Side-chain substitutions in a minibinder against a bacterial PIN-family protein

The target is a putative PIN-family toxin component of a bacterial toxin-antitoxin system: MKCYAVIDTNVLVSALLRWDSVPGQVVQQTYAHEIIPVFNDSILQEYEEVLSRKKFHFPTETVDFLISRLKSIGVNLAAVETLVGDFPDPKDVVFFEVAMEKNKTDETFLVTGNQKHFPQHPKVVTPAEMLRILDNL

The starting binder is a 92-residue miniprotein: SDEKEEFMKFLDNTIKVFVFELWKMVKDELDAKGIKGITADELIELVKDRVKVNFEGFINNYKDNVNEEEKKILFKLFLKHVKIIFDRGLKK

Predicted structure:
């Protein structure tokens, strides 16, 4: 059984910094089609901006491949309007809102190492929890 | 030095990512052509020019930070990761 997931940008950063880490394994599961990534254009723009920061020294080819692979495998909700609300930080909220929107039709998680930045919710999970969920399918 | 050791550890990790991405591209091609039962050694030989081009693309990102002896070391590491990642991927 496949799972849908919105992946917090910092999980991608952690994966590229340590490929064998738990975040790295989450990205490898998307490459393996075990996790279907979910995003919108705003999220993809943040991925490109953050992963391309010079301080990380990530090869351009690596970042381009990752983003291209996510786009190829995943589901883009760009045509679906997110809810407008009273949110203190729109960047963090879009990840949660896209996950909740997709979860209306398919079980969808938001994968983040920074759960404190999001509402407490059974679908907001750490990379380790995401891997455990996959193992129990 | 500690800084050089940390940089080489960073490069070793980055090689893993780069080679995993190469693997996924090669795997997609194997699937498209219906090729089955190939060993890692056979596959590496089949795509050896591509492996070399892939390494040159990787190392070019660091050309100002890596001397020729370090490049040789990194190429050996690159080939080691190719073998490991292709072998693991072919086993699924």
């Amino acid at each position: 059984m496949k799972c849908y997931a919105v992946i917090d940008t910092n999980v991608l950063v952690s994966a590229l910094l340590r490929w064998d880490s738990v975040p790295g394994q989450v990205v490898q599961q998307t490459y393996a089609h075990e996790i279907i990534p979910v995003f919108n254009d705003s999220i993809l723009q943040e991925y490109e901006e953050v992963l391309s920061r010079k301080k990380f020294h990530f090869p351009t080819e690596t970042v381009d491949f990752l983003i291209s692979r996510l786009k190829s495998i995943g589901v883009n909700l760009a045509a679906v309007e997110t809810l407008v609300g009273d949110f203190p930080d729109p960047k963090d909220v879009v990840f949660f809102e896209v996950a909740m929107e997709k979860n209306k039709t398919d079980e969808t998680f938001l994968v983040t190492g920074n759960q404190k930045h999001f509402p407490q919710h059974p679908k907001v999970v750490t990379p380790a929890e995401m891997l455990r969920i996959l193992d129990n399918l | 030095s500690d800084e050089k050791e940390e940089f080489m550890k960073f490069l070793d990790n980055t090689i893993k990512v780069f080679v995993f991405e190469l693997w996924k591209m090669v795997k997609d091609e194997l699937d498209a052509k219906g090729i089955k039962g190939i060993t890692a050694d056979e596959l590496i030989e089949l795509v050896k020019d591509r492996v070399k081009v892939n390494f040159e693309g990787f190392i070019n990102n660091y050309k100002d930070n890596v001397n020729e002896e370090e490049k040789k070391i990194l190429f050996k590491l690159f080939l080691k990761h190719v073998k490991i990642i292709f072998d693991r991927g072919l086993k699924k």

The site on the target includes a loop carrying Arg18, Trp19 and Asp20, and another carrying His57, Phe58 and Pro59. Target helices supply Leu16, Leu17, Gln28, Tyr31, Glu61, Thr62, Phe65 and Arg69. The binder meets this mixed aromatic and charged surface mainly with its first helix, assisted by its second. All structures and binding outcomes here come from computation, not from experiment.

Each design makes a substitution in the best binder so far, called the reference, and is compared with it.

1. Binder Asn65 sits in a loop and makes no lasting contact with the target. What does N65E do? Result: Predicted binding is much stronger, and this design becomes the reference. Glu65 rests against target His57 and hydrogen-bonds to it, probably because the longer side chain brings an acceptor within reach of the ring. Elsewhere, binder Phe10 gains contact with target Phe58, the binder's own Phe58 meets target Pro59, and binder Asn61 hydrogen-bonds to the backbone of target Thr60.

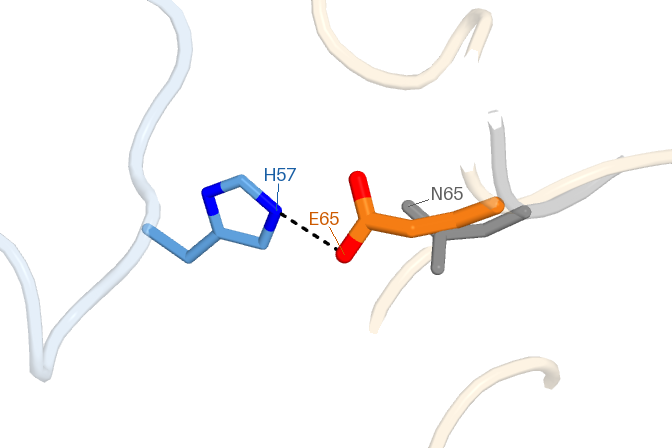
N65E beside target His57, with the old side chain in gray, the new one in orange and the target in blue. These views use one predicted model apiece and draw its polar contacts as dashes; some don't hold up in repeat predictions, and the text doesn't count them.

2. Binder Val17, on the first helix, lies against target Trp19 and Thr62. How does V17W fare? Result: The substitution is computed to be strongly unfavorable, so valine stays. The binder can no longer be placed reliably on the target, which leaves no new contacts to read. A likely explanation is that the indole is too bulky for a position in the middle of the interface.

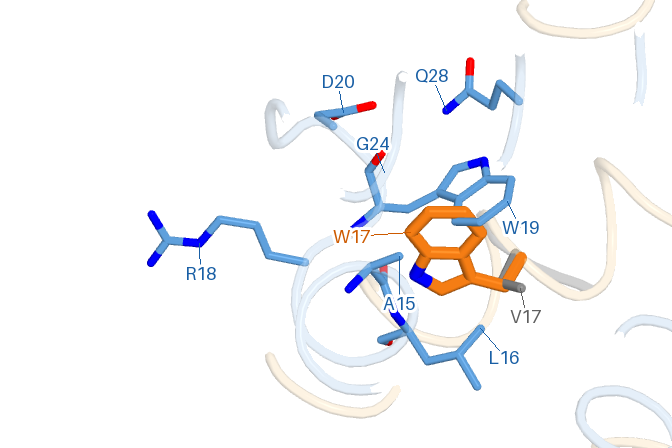
V17W laid onto the reference's pose, with target Leu16, Trp19, Asp20 and Gln28 among the residues drawn.

3. Binder Asp28, farther along the first helix, forms a salt bridge with target Arg69. What follows from D28S? Result: Predicted binding is much weaker, and the reference stands. No dependable arrangement of the complex emerges. Serine is shorter and uncharged, so loss of the ion pair is the probable cause.

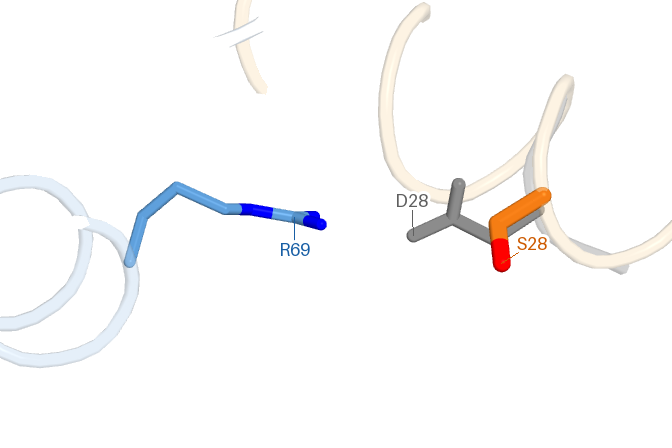
D28S superimposed on the reference's pose, near target Arg69.

4. Binder Glu21, on the first helix, touches target Thr62 and Phe65. What is the effect of E21L? Result: Predicted binding is weaker, and glutamate is retained. Leu21 keeps both neighbors and adds target Tyr31, while binder Val17 trades target Thr62 for Leu16. Binder Phe18, however, loses its packing with target Pro59, as does binder Glu65 with target His57. A branched, nonpolar side chain may fit locally yet shift the binder enough to loosen other parts of the interface.

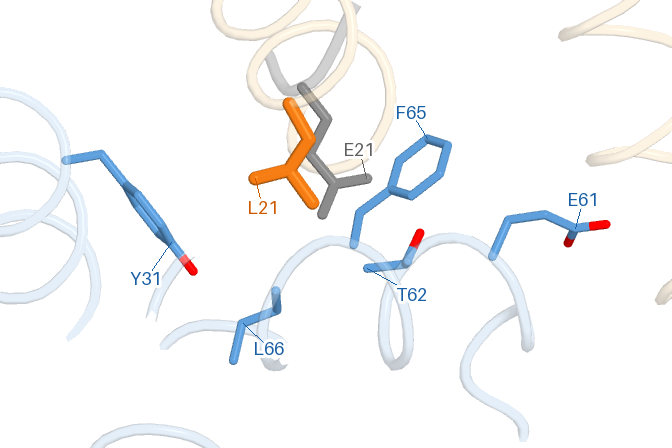
E21L among target Tyr31, Glu61, Thr62, Phe65 and Leu66.

5. Consider the same binder Glu21, beside target Thr62 and Phe65. What happens with E21R? Result: This design is computed to be highly unfavorable and is set aside. Its position on the target is uncertain. Arginine's extra length may crowd the site, and its positive charge may be unwelcome near target Arg69.

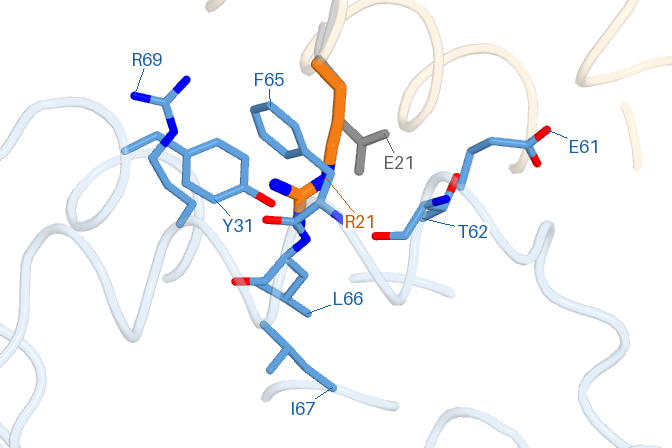
E21R laid onto the reference's pose, with target residues including Tyr31, Thr62, Phe65 and Arg69.

6. Binder Phe10, early in the first helix, leans on target His57 and Phe58. How does F10S compare? Result: Predicted binding is far weaker, so phenylalanine remains. Ser10 has no persistent contact with the target. Binder Tyr62 also stops packing against target His57, and binder Glu65 loses both its packing and its hydrogen bond there. The phenyl ring seems to support a whole cluster around this histidine, which would explain why the damage spreads.

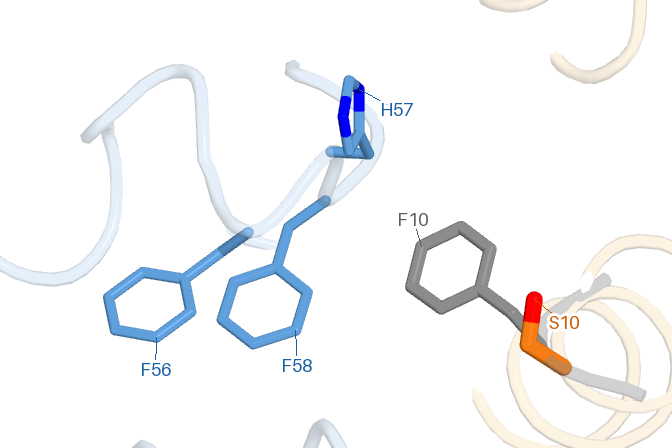
F10S with target Phe56, His57 and Phe58.

7. Binder Thr14, on the first helix, sits against target Pro59. What does T14L bring? Result: The substitution is computed to be very unfavorable and is dropped. The model offers no trustworthy placement for the binder. The helix probably passes too close to the target loop here to make room for leucine.

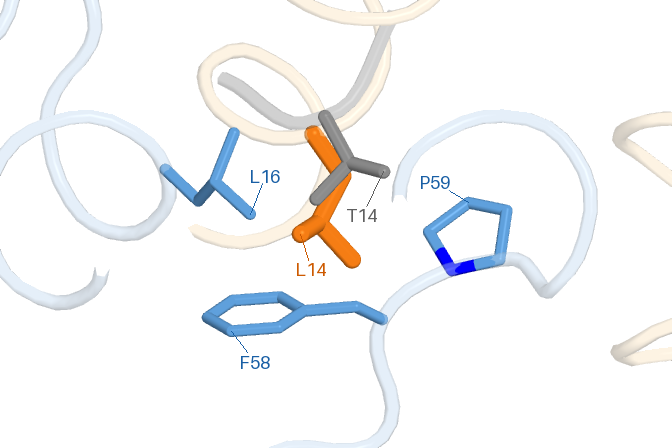
T14L overlaid on the reference's pose, with target Leu16, Phe58 and Pro59.

8. Return to binder Val17 and its neighbors, target Trp19 and Thr62. What should we expect of V17F? Result: Predicted binding is much weaker, and the reference is unchanged. As with tryptophan, the geometry of the complex is in doubt. The two designs suggest that a rigid aromatic ring is more than this space can hold, however well its hydrophobicity matches the surroundings.

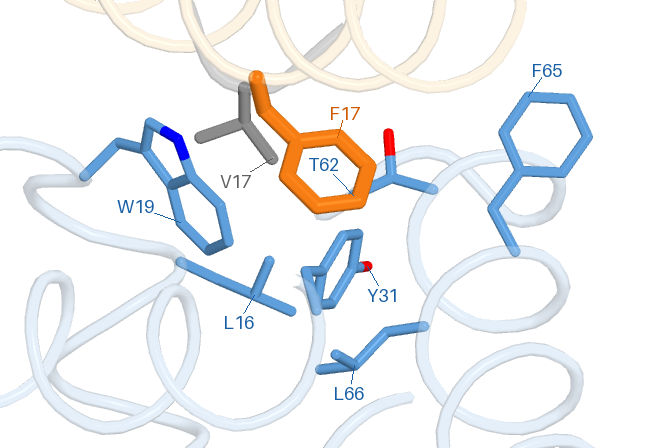
V17F with target Leu16, Trp19, Tyr31, Thr62, Phe65 and Leu66.

9. Binder Lys16, on the first helix, makes a salt bridge with target Asp20. Where does K16I lead? Result: It is computed to be strongly unfavorable, and lysine is kept. No well-defined complex is predicted. Isoleucine cannot pair with a carboxylate, so the likely cost is leaving target Asp20 without its charged partner.

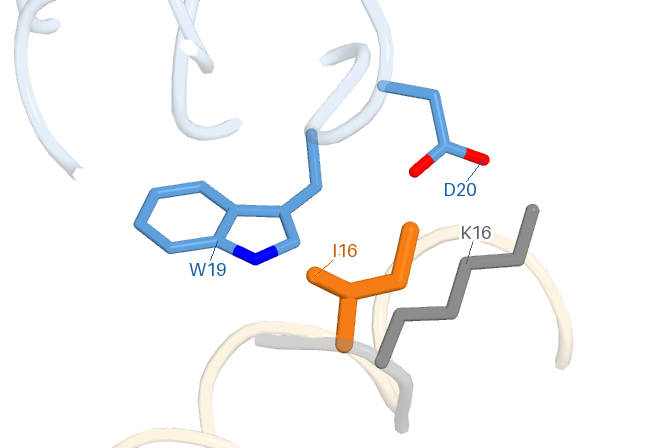
K16I laid onto the reference's pose, beside target Trp19 and Asp20.

10. Look again at binder Asp28, paired with target Arg69. How does D28Q turn out? Result: Predicted binding is far weaker, so aspartate stays. The binder's placement is too uncertain to assign contacts. Glutamine has more reach than serine and can accept hydrogen bonds, but both are neutral, which points to the negative charge as the feature that matters.

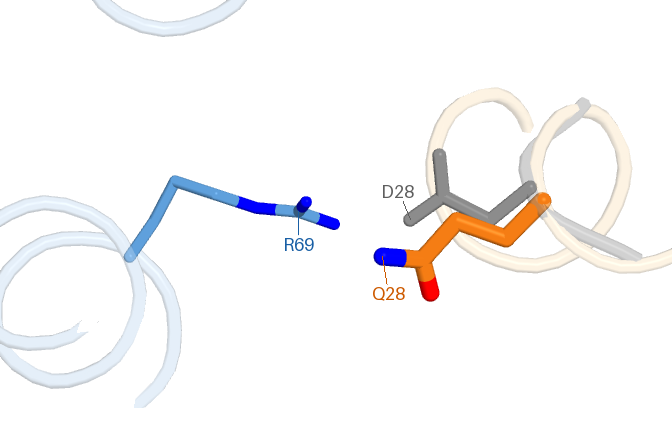
D28Q superimposed on the reference's pose, with target Arg69.

11. Binder Tyr62, on the second helix, hydrogen-bonds to the backbone of target His57 and lies against that residue and target Pro59. What comes of Y62I? Result: The design is computed to be highly unfavorable and is not carried forward. It settles into no reliable orientation on the target. Isoleucine lacks both the flat ring and the hydroxyl, and this comparison cannot tell us which loss matters more.

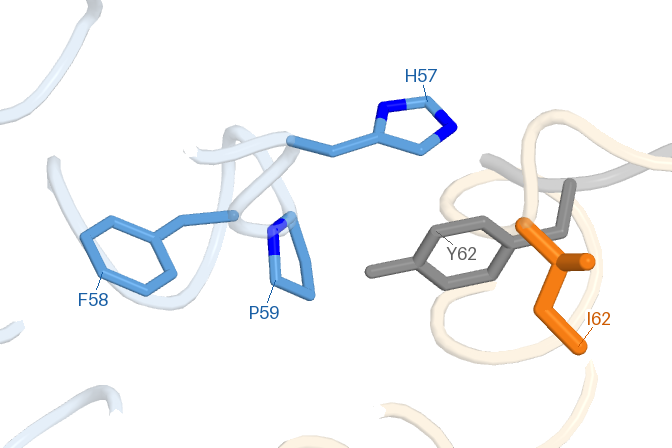
Y62I overlaid on the reference's pose, with target His57, Phe58 and Pro59.

12. Binder Lys24, on the first helix, rests on target Tyr31. What does K24V do? Result: Predicted binding is stronger, and the reference now carries N65E+K24V. Val24 keeps target Tyr31 and also meets target Phe65 and Arg69. A compact hydrophobic group plausibly suits this aromatic patch better than a flexible lysine, whose charge would sit near the arginine. Binder Lys16 gains packing with target Asp20, while contacts lapse between binder Glu21 and target Thr62, binder Phe58 and target Pro59, and binder Asn61 and the backbone of target Thr60.

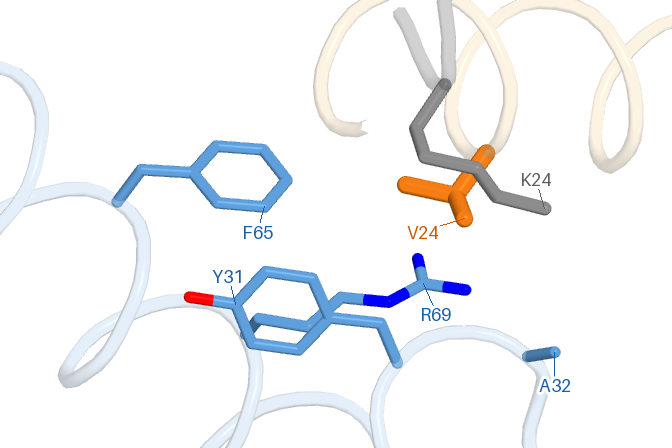
K24V with target Tyr31, Ala32, Phe65 and Arg69.

13. Binder Asn13, on the first helix, hydrogen-bonds to the target backbone at Leu16, Leu17 and Trp19 and touches target Arg18. How does N13F fare? Result: Predicted binding is much weaker, and asparagine is retained. The modelled complex is unreliable. A small amide can both donate and accept hydrogen bonds along a backbone, whereas a phenyl ring cannot replace those bonds and probably crowds the loop as well.

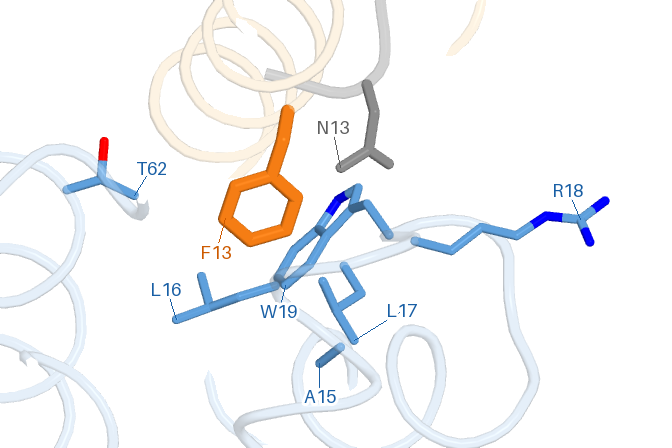
N13F with target residues including Leu16, Leu17, Arg18 and Trp19.

14. Binder Met25, on the first helix, contacts target Phe65. What is the effect of M25I? Result: Predicted binding is about the same, and the reference keeps methionine. Ile25 lies against the same target ring. Either hydrophobic side chain appears able to provide this contact, despite the difference in shape.

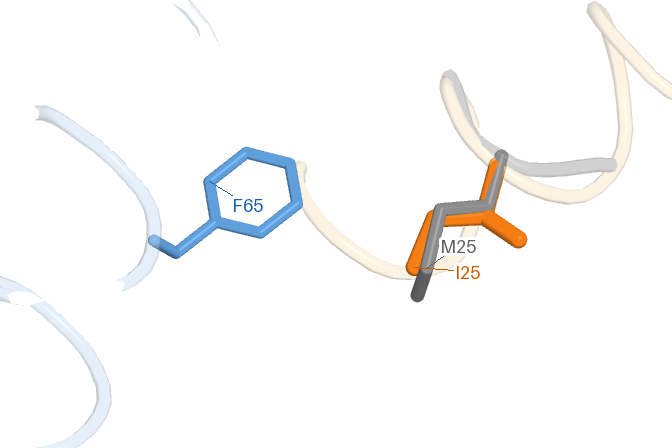
M25I beside target Phe65.

15. Binder Gly57, on the second helix, only grazes target Glu61. What happens with G57I? Result: The substitution is computed to be favorable, making N65E+K24V+G57I the reference. Ile57 now packs against target Glu61. Binder Glu21 gains a hydrogen bond and packing with target Tyr31 and recovers target Thr62, while binder Lys16 loses its packing with target Asp20 but keeps the salt bridge. Isoleucine probably fills space that glycine leaves empty, and replacing glycine may also steady the helix.

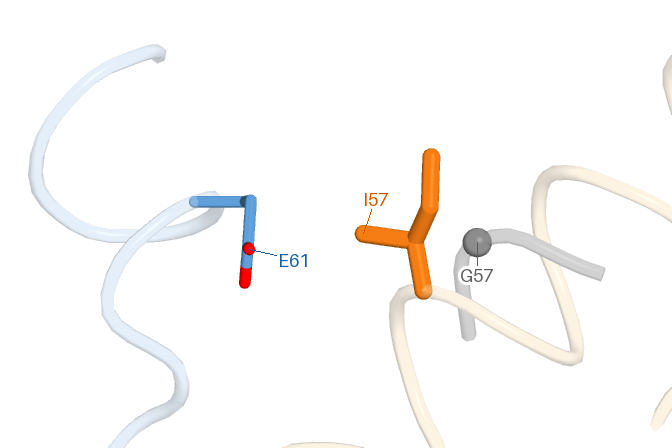
G57I beside target Glu61.

16. Binder Phe20, on the first helix, lies among target Trp19, Gln28 and Tyr31. How does F20L compare? Result: Predicted binding is far weaker, so phenylalanine stays. Leu20 still touches target Trp19 and Tyr31 but misses Gln28. Binder Val17 gains target Thr62, yet binder Lys16 loses target Trp19 and binder Val24 loses target Arg69. The broad ring seems to span this surface and seat its neighbors in a way leucine cannot.

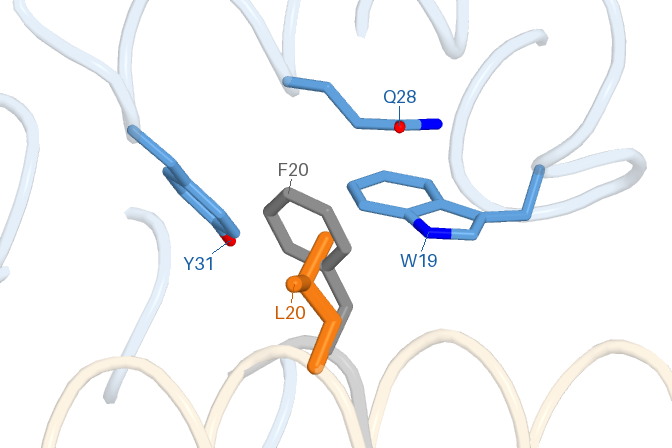
F20L with target Trp19, Gln28 and Tyr31.

17. In the current reference, binder Val17 touches target Leu16 and Trp19. What follows from V17L? Result: The substitution is computed to be roughly neutral, and valine is kept. Leu17 holds both contacts and adds target Thr62. Binder Lys16 gains packing with target Asp20, and binder Asp28 a hydrogen bond to target His33, but binder Phe10 loses target Phe58 and binder Glu21 loses target Tyr31. These changes may cancel, and the position apparently has room for a modestly larger aliphatic group.

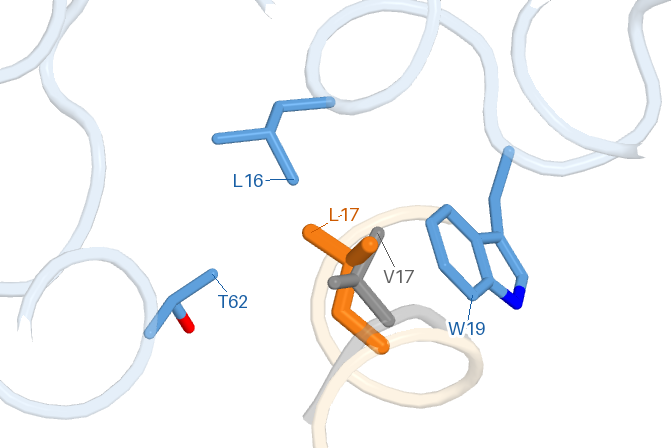
V17L with target Leu16, Trp19 and Thr62.

18. Binder Glu21 now hydrogen-bonds to target Tyr31 and lies against target Tyr31, Thr62 and Phe65. What does E21Q bring? Result: Predicted binding is essentially unchanged, and the reference stands. Gln21 reproduces the hydrogen bond and the packing. Set beside leucine and arginine, it suggests that this position needs glutamate's shape and a polar tip, with the negative charge optional.

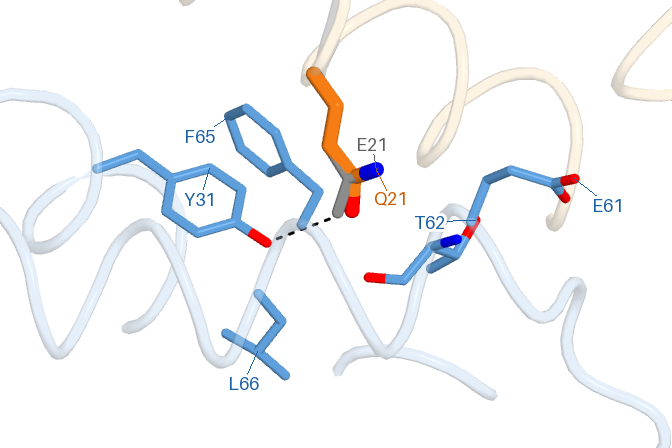
E21Q among target Tyr31, Glu61, Thr62, Phe65 and Leu66.

The best design overall is N65E+K24V+G57I, with a confidently modelled interface and much stronger predicted binding than the start. Its sequence is: SDEKEEFMKFLDNTIKVFVFELWVMVKDELDAKGIKGITADELIELVKDRVKVNFEIFINNYKDEVNEEEKKILFKLFLKHVKIIFDRGLKK

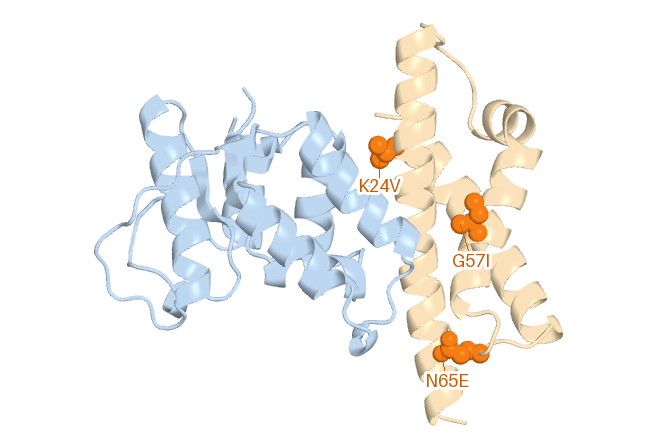
The whole final complex, with the target in pale blue, the binder in pale orange and the side chains of N65E+K24V+G57I as orange spheres.

What, then, does this target want from a binder? Around the target's His57 to Pro59 loop, the predictions favor a binder with aromatic Phe10 and Tyr62, a small residue such as Thr14, and Glu65 reaching the histidine. Around target Trp19, they favor the binder's Asn13 amide for backbone hydrogen bonds, valine or leucine at 17, and the full ring of Phe20. Charges are best matched, with binder Lys16 opposite target Asp20 and binder Asp28 opposite target Arg69.

Facing target Tyr31 and Phe65, the predictions favor glutamate or glutamine at binder position 21 and valine over lysine at 24, and they accept methionine or isoleucine at 25. Beside target Glu61, they prefer isoleucine to glycine at binder position 57. In the binder, they argue against added hydrophobic bulk at 13 or 14, aromatic rings at 17, leucine or arginine at 21, removing the charge at 16 or 28, and giving up the rings at 10, 20 or 62.